# A nanobody on the surface of a CENP-V/GFA domain

The surface covered by this nanobody belongs to a bacterial CENP-V/GFA domain-containing protein. It consists of several strands and their surrounding loops, with hydrophobic side chains lying among charged ones. Every structure and effect described here comes from computation and may not reflect real binding.

Target sequence: MLKGSCACGQVRYEIKGQLSGPITYCHCWRCRKHSGSSFRTTAGLDAAALTFVAGEDLLRSWQSSPGVQRFFAGCCGSPIDKRDETDPDRLGFRLGTLDSDPSMKAGMHYHVGSKAPWVEITDGLPQEPDGIPFGQRD

Starting nanobody: EVQLQASGGGLVQPGGSLRLSCAASGISISRVVMSWYRQAPGKQREVVATITRSGSTGYQDSVEGRFTISRDMAKNTVYLQMNSLKPEDTAVYFCNAWPPTSTKRSYWGQGTQVTVSS

In silico complex, binder last:
């Protein structure tokens, strides 16, 4: 059982079991801009594993592309998950709001073609070089 | 239907070598990130080696220099060469295939047991 909360504490959730995919660093432009960070820490998660125990009615979303909604705490802006209508049973979970240690380390970077120019990757993790160049949008 | 068939486990003495294989069907290994995970009794599953679609590789610190991940595109198969094996490498090893996006599912193979004991 993992637990997490938004920055102000009003949105709280629990995760049953484990994350369903590797922990990754996503360098795409949507992840950078929506997190307000150089990149986003994310993992796959079965939608049924996530339960909101408080503040679910405070969630808001942004349609970042057709059929894709990025959910965040409407109270303080903390990103929670990404949902794709073509795969409703799974979430793109945003690890930054965890209050529990998932006991997993990040395993790779992806969309590195979109990496912010002020970032130098030095961790030795594998890199997927895909993604549109920094400064562009698709 | 995506299937991953892991094999090549066994019993080996410390300092020995094993080669694990993961044959994929229903998906091309060129379109996914391939990884080897291991799970020891009472422990959480952990990633030990990864190879990206472009061929970039990465390793857990405890196995770097001893383990090598590779692939054969013609056979649609990923390998883990394990050298200088230690008792702490004893675990069930699993292969994993992941399309590189946070919303796509991973596919898991059945585990293959590796036991390192004197």
């Amino acid at each position: 059982m993992l637990k997490g909360s938004c920055a102000c504490g009003q949105v709280r959730y629990e995760i049953k079991g484990q994350l369903s995919g590797p922990i990754t660093y996503c360098h795409c432009w949507r992840c950078r801009k929506h997190s307000g960070s150089s990149f986003r820490t994310t993992a796959g998660l079965d939608a049924a594993a996530l339960t909101f125990v408080a503040g679910e009615d405070l969630l808001r979303s942004w349609q970042s592309s057709p059929g894709v909604q990025r959910f965040f705490a409407g109270c303080c802006g903390s990103p929670i998950d990404k949902r794709d209508e073509t795969d409703p049973d799974r979430l793109g979970f945003r690890l930054g709001t965890l209050d529990s240690d998932p006991s997993m380390k990040a395993g790779m970077h992806y969309h590195v073609g979109s990496k912010a120019p002020w970032v130098e990757i030095t961790d030795g993790l594998p890199q997927e070089p895909d993604g549109i160049p920094f400064g562009q949008r698709d | 239907e995506v299937q991953l068939q892991a094999s090549g486990g066994g019993l080996v003495q410390p300092g020995g070598s094993l080669r694990l294989s993961c044959a994929a069907s229903g998906i091309s290994i060129s379109r996914v990130v391939m990884s080897w995970y291991r799970q020891a009794p009472g422990k959480q599953r952990e990633v030990v080696a990864t190879i990206t679609r472009s061929g970039s590789t990465g390793y857990q610190d405890s196995v770097e220099g001893r383990f090598t991940i590779s692939r054969d595109m013609a056979k649609n198969t990923v390998y883990l060469q394990m050298n200088s094996l230690k008792p702490e490498d004893t675990a069930v090893y699993f292969c994993n295939a992941w399309p590189p996006t946070s919303t796509k599912r991973s596919y898991w193979g059945q585990g293959t047991q590796v036991t390192v004991s004197s």

Residues are numbered sequentially along each chain, without an antibody numbering scheme. Initially, the binder's CDR2 loop lies along target residues P126 to D130, while CDR3 reaches from target P22 and Y110 across to K82, D84 and R90. Each mutant is built on, and compared with, the best design so far, called the baseline.

## CDR3 and the target strands

Changing K to F at position 104 gives a predicted improvement on the baseline. The lysine in CDR3 only grazes target D87 and R90. The phenylalanine rests against target T42, A43, G44, K82, G92 and Y110, and hydrogen-bonds to R90 through the backbone. Alanine and glycine leave room for a flat ring, and covering this patch probably outweighs the hydrogen bonds that binder S102 loses to target K82 and Y110. This mutant becomes the baseline.

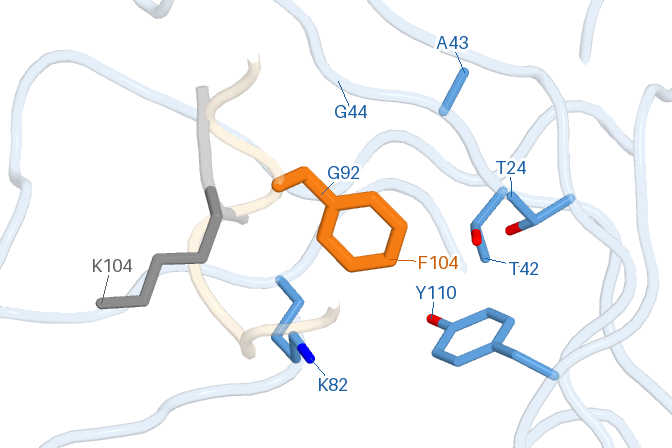
K to F at position 104 near target T42, G44, K82 and Y110, with the old side chain gray, the new one orange and target residues blue. In every panel, a dashed line is a polar contact in that particular model; the text follows the consensus of the predictions, so the two can differ.

## CDR2 and the stretch around target P126

If the binder undergoes T to Q at position 52, S to P at 54 and S to Q at 56, the complex is predicted to form far less readily. Position 52 loses its packing on target P126, neither P54 nor Q56 finds a lasting partner, and binder R53 loses its salt bridge to target E128. Longer side chains and a rigid proline may fit this loop poorly, though their effects cannot be separated. The baseline stays.

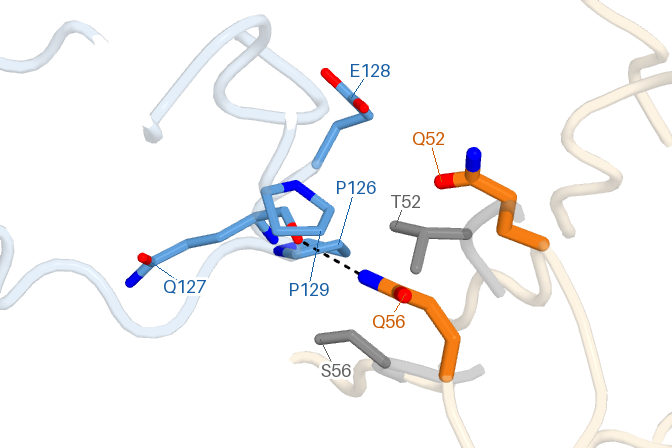
T to Q at position 52 and S to Q at 56, beside target P126 to P129.

The mutant with T to V at position 52 is expected to bind about as well as the baseline. Valine resembles threonine in shape, keeps the contact with target P126 and adds M108 and E128. Binder F104, however, leaves target Y110, so gains and losses may cancel. The change is not kept.

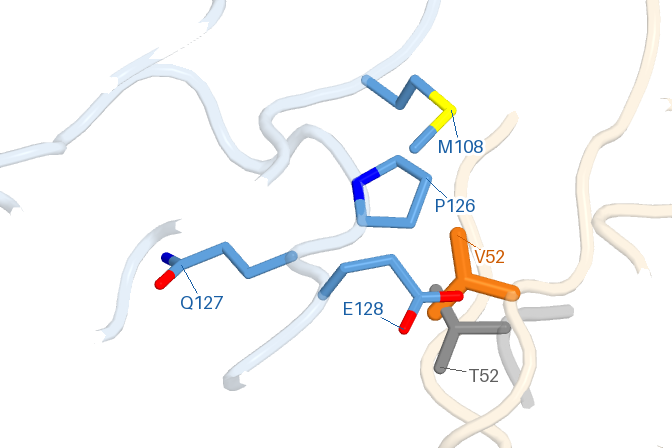
T to V at position 52, with target M108, P126 and E128.

## Along CDR3

For T to S at position 103, the takeaway is that predicted binding deteriorates. Threonine packs against target D84 and D87, whereas serine makes no persistent contact, and binder F104 again leaves target Y110. The missing methyl group seems to matter in this version of the loop, so threonine stays.

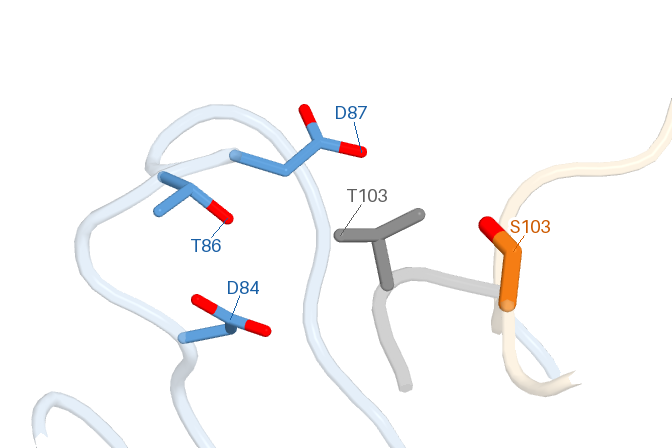
T to S at position 103, near target D84, T86 and D87.

For the binder carrying N to V at position 96, predicted association is disfavored relative to the baseline. Asparagine only brushes target G21 and P22, while valine packs on P22 and binder T103 loses touch with target D87. These small shifts do not clearly explain the result. The change is dropped.

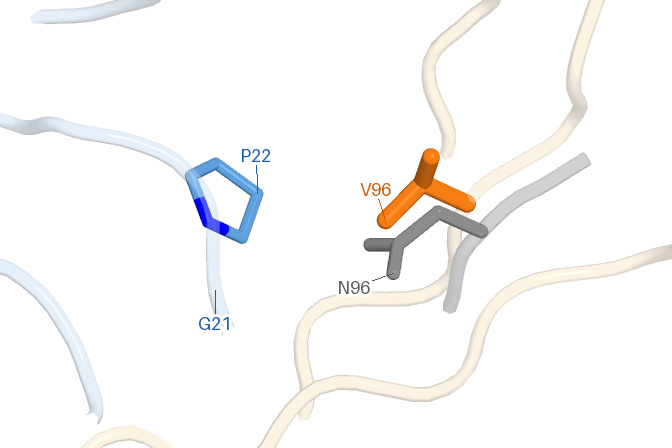
N to V at position 96, beside target G21 and P22.

For P to L at position 100, the computed outcome is positive for binding. Proline scarcely reaches target Y110, but leucine packs against it, as suits a hydrophobic side chain beside an aromatic ring. Binder S56 and T103 also gain hydrogen bonds, to the backbone of target Q127 and to D87, although binder W98 leaves target P22 and T24. Longer reach and a freer backbone may both help. This is the new baseline.

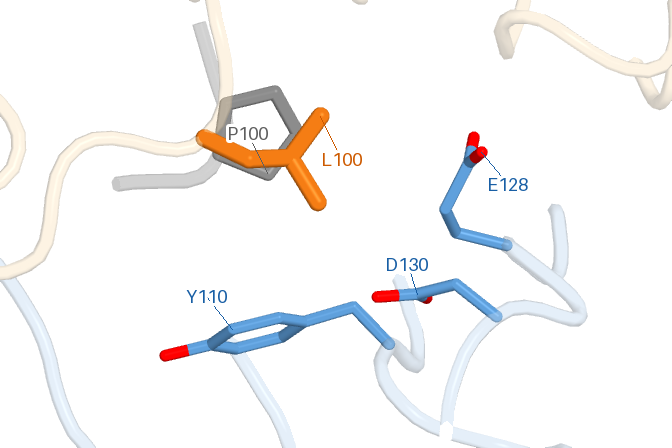
P to L at position 100, with target Y110, E128 and D130.

## The target's acidic side chains

Combining R to A at position 53 with S to T at 102 gives a predicted regression. Alanine keeps the backbone hydrogen bond to target E128 but gives up arginine's packing and its salt bridges to E128 and D130. Threonine preserves serine's hydrogen bond to target D84. The lost charge is thus the likelier cause, though it is not tested alone. Neither change is kept.

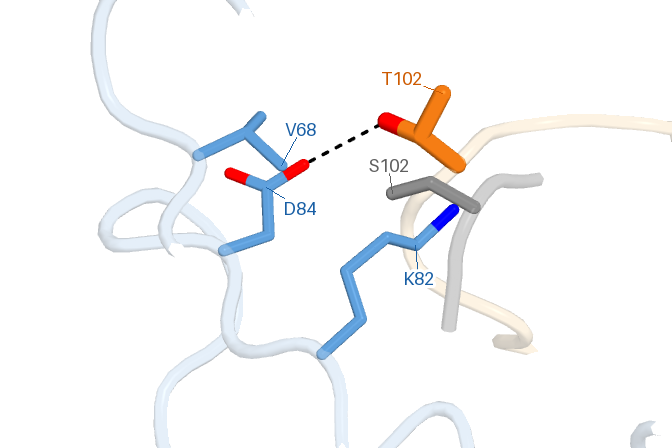
S to T at position 102, near target V68, K82 and D84.

With V to L at position 33, R to N at 53 and S to R at 54, the complex is expected to form much less readily. In CDR1, leucine touches target M108 as valine does. Binder N53 loses hold of the acidic pair, and although R54 bridges to target D130, the binder shifts and its T52 and S56 leave target P126. Moving the charge along by one residue apparently fails to replace R53 in this combination. The baseline stands.

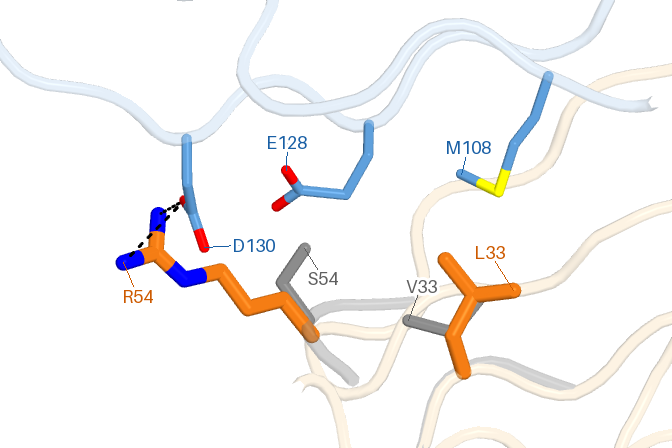
V to L at position 33 and S to R at 54 near target M108, E128 and D130, with the old binder laid onto the new pose.

The mutant with T to K at position 103 is predicted to bind far less avidly. Threonine hydrogen-bonds to target D87 and, through the backbone, to R90. Lysine retains only packing on D87, and the binder moves, losing CDR2 contacts with target P126 and P129. Despite the nearby acid, no salt bridge forms, perhaps because lysine is too long. It is set aside.

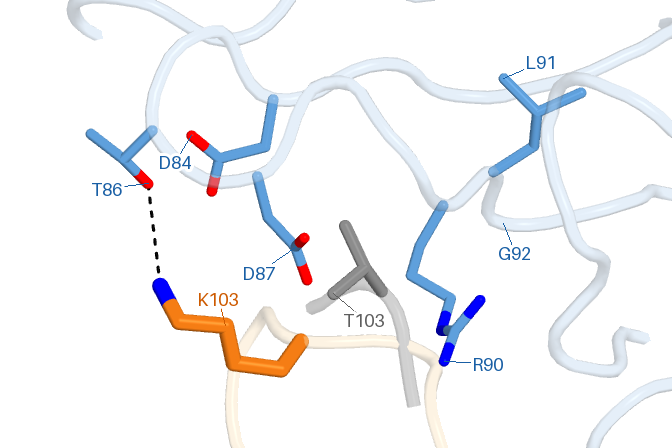
T to K at position 103, among target D84, D87, R90 and L91.

## CDR3 between target G21 and R90

Take W to F at position 98, T to S at 103 and S to D at 106 together, and predicted binding improves. The smaller ring at 98 trades target M108 and Y110 for P22 and T24. Serine at 103 loses target R90 but keeps the hydrogen bond to D87. Position 106, previously unengaged, now forms a salt bridge with target R90 and a hydrogen bond to the G21 backbone.

The new acid plausibly offsets the positive charge where binder R105 approaches target R90, but no change can be credited alone. Serine at 103 fared worse in an earlier baseline, so its value may depend on its neighbors. All three changes are carried forward.

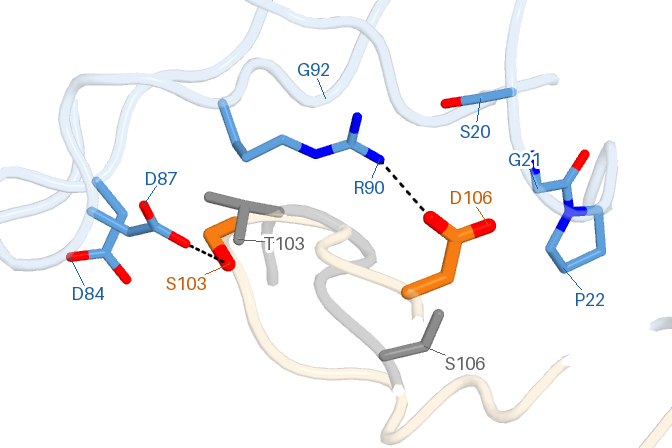
T to S at position 103 and S to D at 106, with target G21, D87 and R90.

## CDR2 and CDR1

When T to V at position 52 is made in this baseline, predicted association is on par with it. Both residues pack on target P126 and E128, while binder S56 loses its hydrogen bond to the target Q127 backbone. Valine alone again shows no advantage and is not kept.

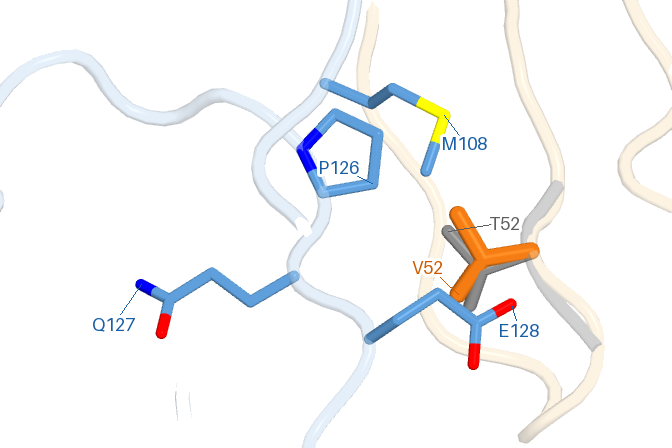
T to V at position 52, beside target M108 and P126 to E128.

For I to L at position 29, the computed outcome is flat. Neither side chain at this CDR1 position holds on to the target, which is consistent with a neutral exchange. Isoleucine remains.

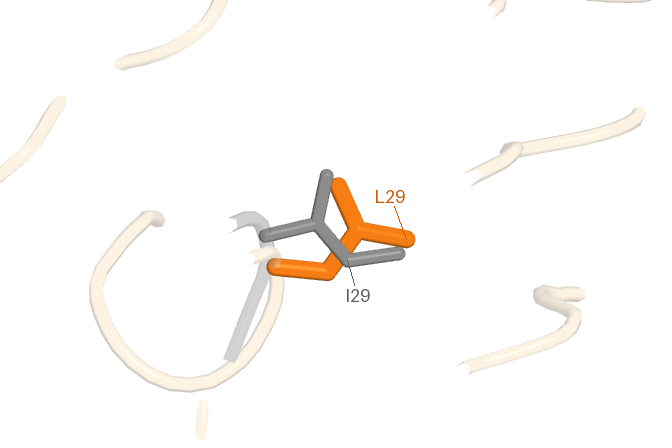
I to L at position 29, with no target residue close enough to be drawn.

Pairing S to R at position 30 with T to V at 52 gives a predicted improvement. Binder V52 adds target M108 to its contacts, as does F98, and binder Y37 and S54 gain hydrogen bonds to the backbones of target G21 and Q127. Since valine alone is neutral, the gain seems to need R30. Yet neither serine nor arginine there steadily touches the target, so the mechanism is unclear. Both changes enter the baseline.

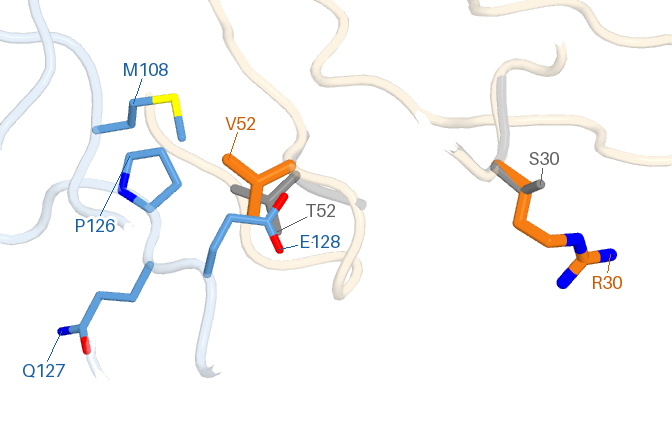
S to R at position 30 and T to V at 52, with target M108 and P126 to E128.

## Position 103 and the surrounding interface

If the binder takes L to Y at position 100, S to V at 103 and F to I at 104, the complex is predicted to form far less readily. Tyrosine keeps target Y110 and E128 but loses M108. Valine packs more widely than serine but cannot supply its hydrogen bond to target D87. Isoleucine covers target T42 to G44 yet misses T24 and G92. Any of these losses may contribute, and the baseline stays.

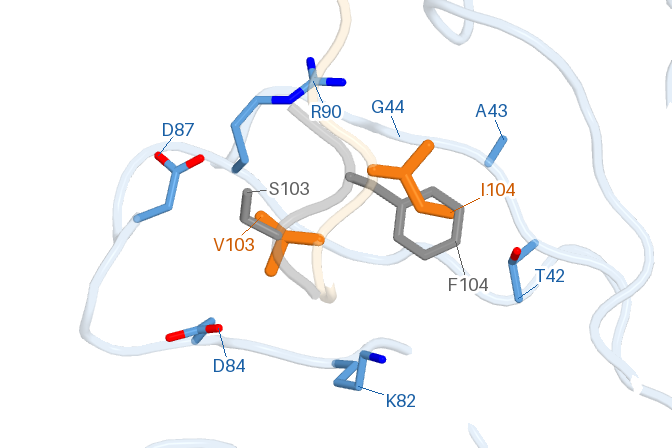
S to V at position 103 and F to I at 104, near target T42 to G44, D87 and R90.

The mutant with R to H at position 53, G to M at 58 and S to Y at 103 is expected to bind much less avidly. Histidine hydrogen-bonds to target D130 but lacks arginine's salt bridges. Methionine reaches target Q127, and tyrosine exchanges D87 for R90 and L91. The binder shifts, with its V52 leaving target M108 and P126, so added bulk and lost charge are both suspects. None is retained.

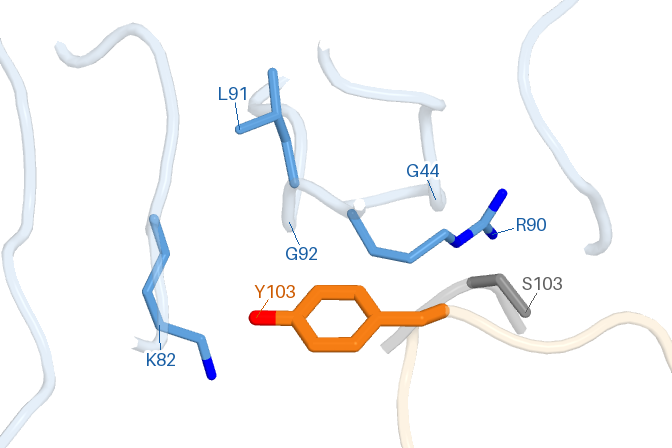
S to Y at position 103 near target K82, R90 and L91, with the old binder laid onto the new pose.

With V to R at position 33, S to T at 103 and R to K at 105, predicted binding deteriorates sharply. In the baseline, V33 packs on target M108, while the binder's S103 and R105 engage target D87. The mutant cannot be placed reliably, so its contacts are unknown. A charge beside hydrophobic M108 is a possible cause, especially as earlier baselines accommodate T103. The baseline is unchanged.

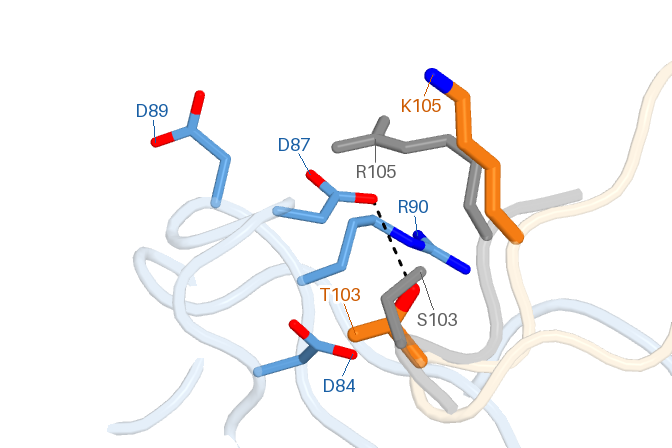
S to T at position 103 and R to K at 105, near target D84, D87 and R90.

## The whole interface

The best design is the baseline reached with the paired changes at 30 and 52. It carries R30, V52, F98, L100, S103, F104 and D106. It is predicted to bind far better than the starting nanobody, and its interface is modelled with confidence.

Its sequence: EVQLQASGGGLVQPGGSLRLSCAASGISIRRVVMSWYRQAPGKQREVVATIVRSGSTGYQDSVEGRFTISRDMAKNTVYLQMNSLKPEDTAVYFCNAFPLTSSFRDYWGQGTQVTVSS

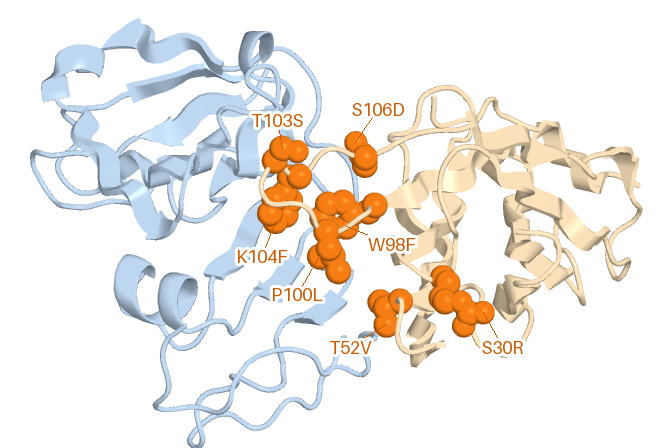
The final complex, with the target pale blue, the binder pale orange and side chains that differ from the start as orange spheres.

The predictions favor phenylalanine at binder position 104, over target T42 to G44 and G92, and leucine at 100, against target Y110 and M108. These have the clearest support, since each helps as a single change. The favored design also sets hydrophobic V33, V52 and F98 around target M108.

Among polar contacts, the predictions favor arginine at 53 for target E128 and D130, serine at 102 for D84, and a small hydroxyl-bearing residue at 103 for D87. Binder R105 also pairs with target D87, while D106, supported only in combination, meets target R90 and G21. They disfavor lysine at 103 and valine at 96, along with combinations that remove R53, enlarge the small CDR2 residues facing target P126 to P129, or put a charge at 33.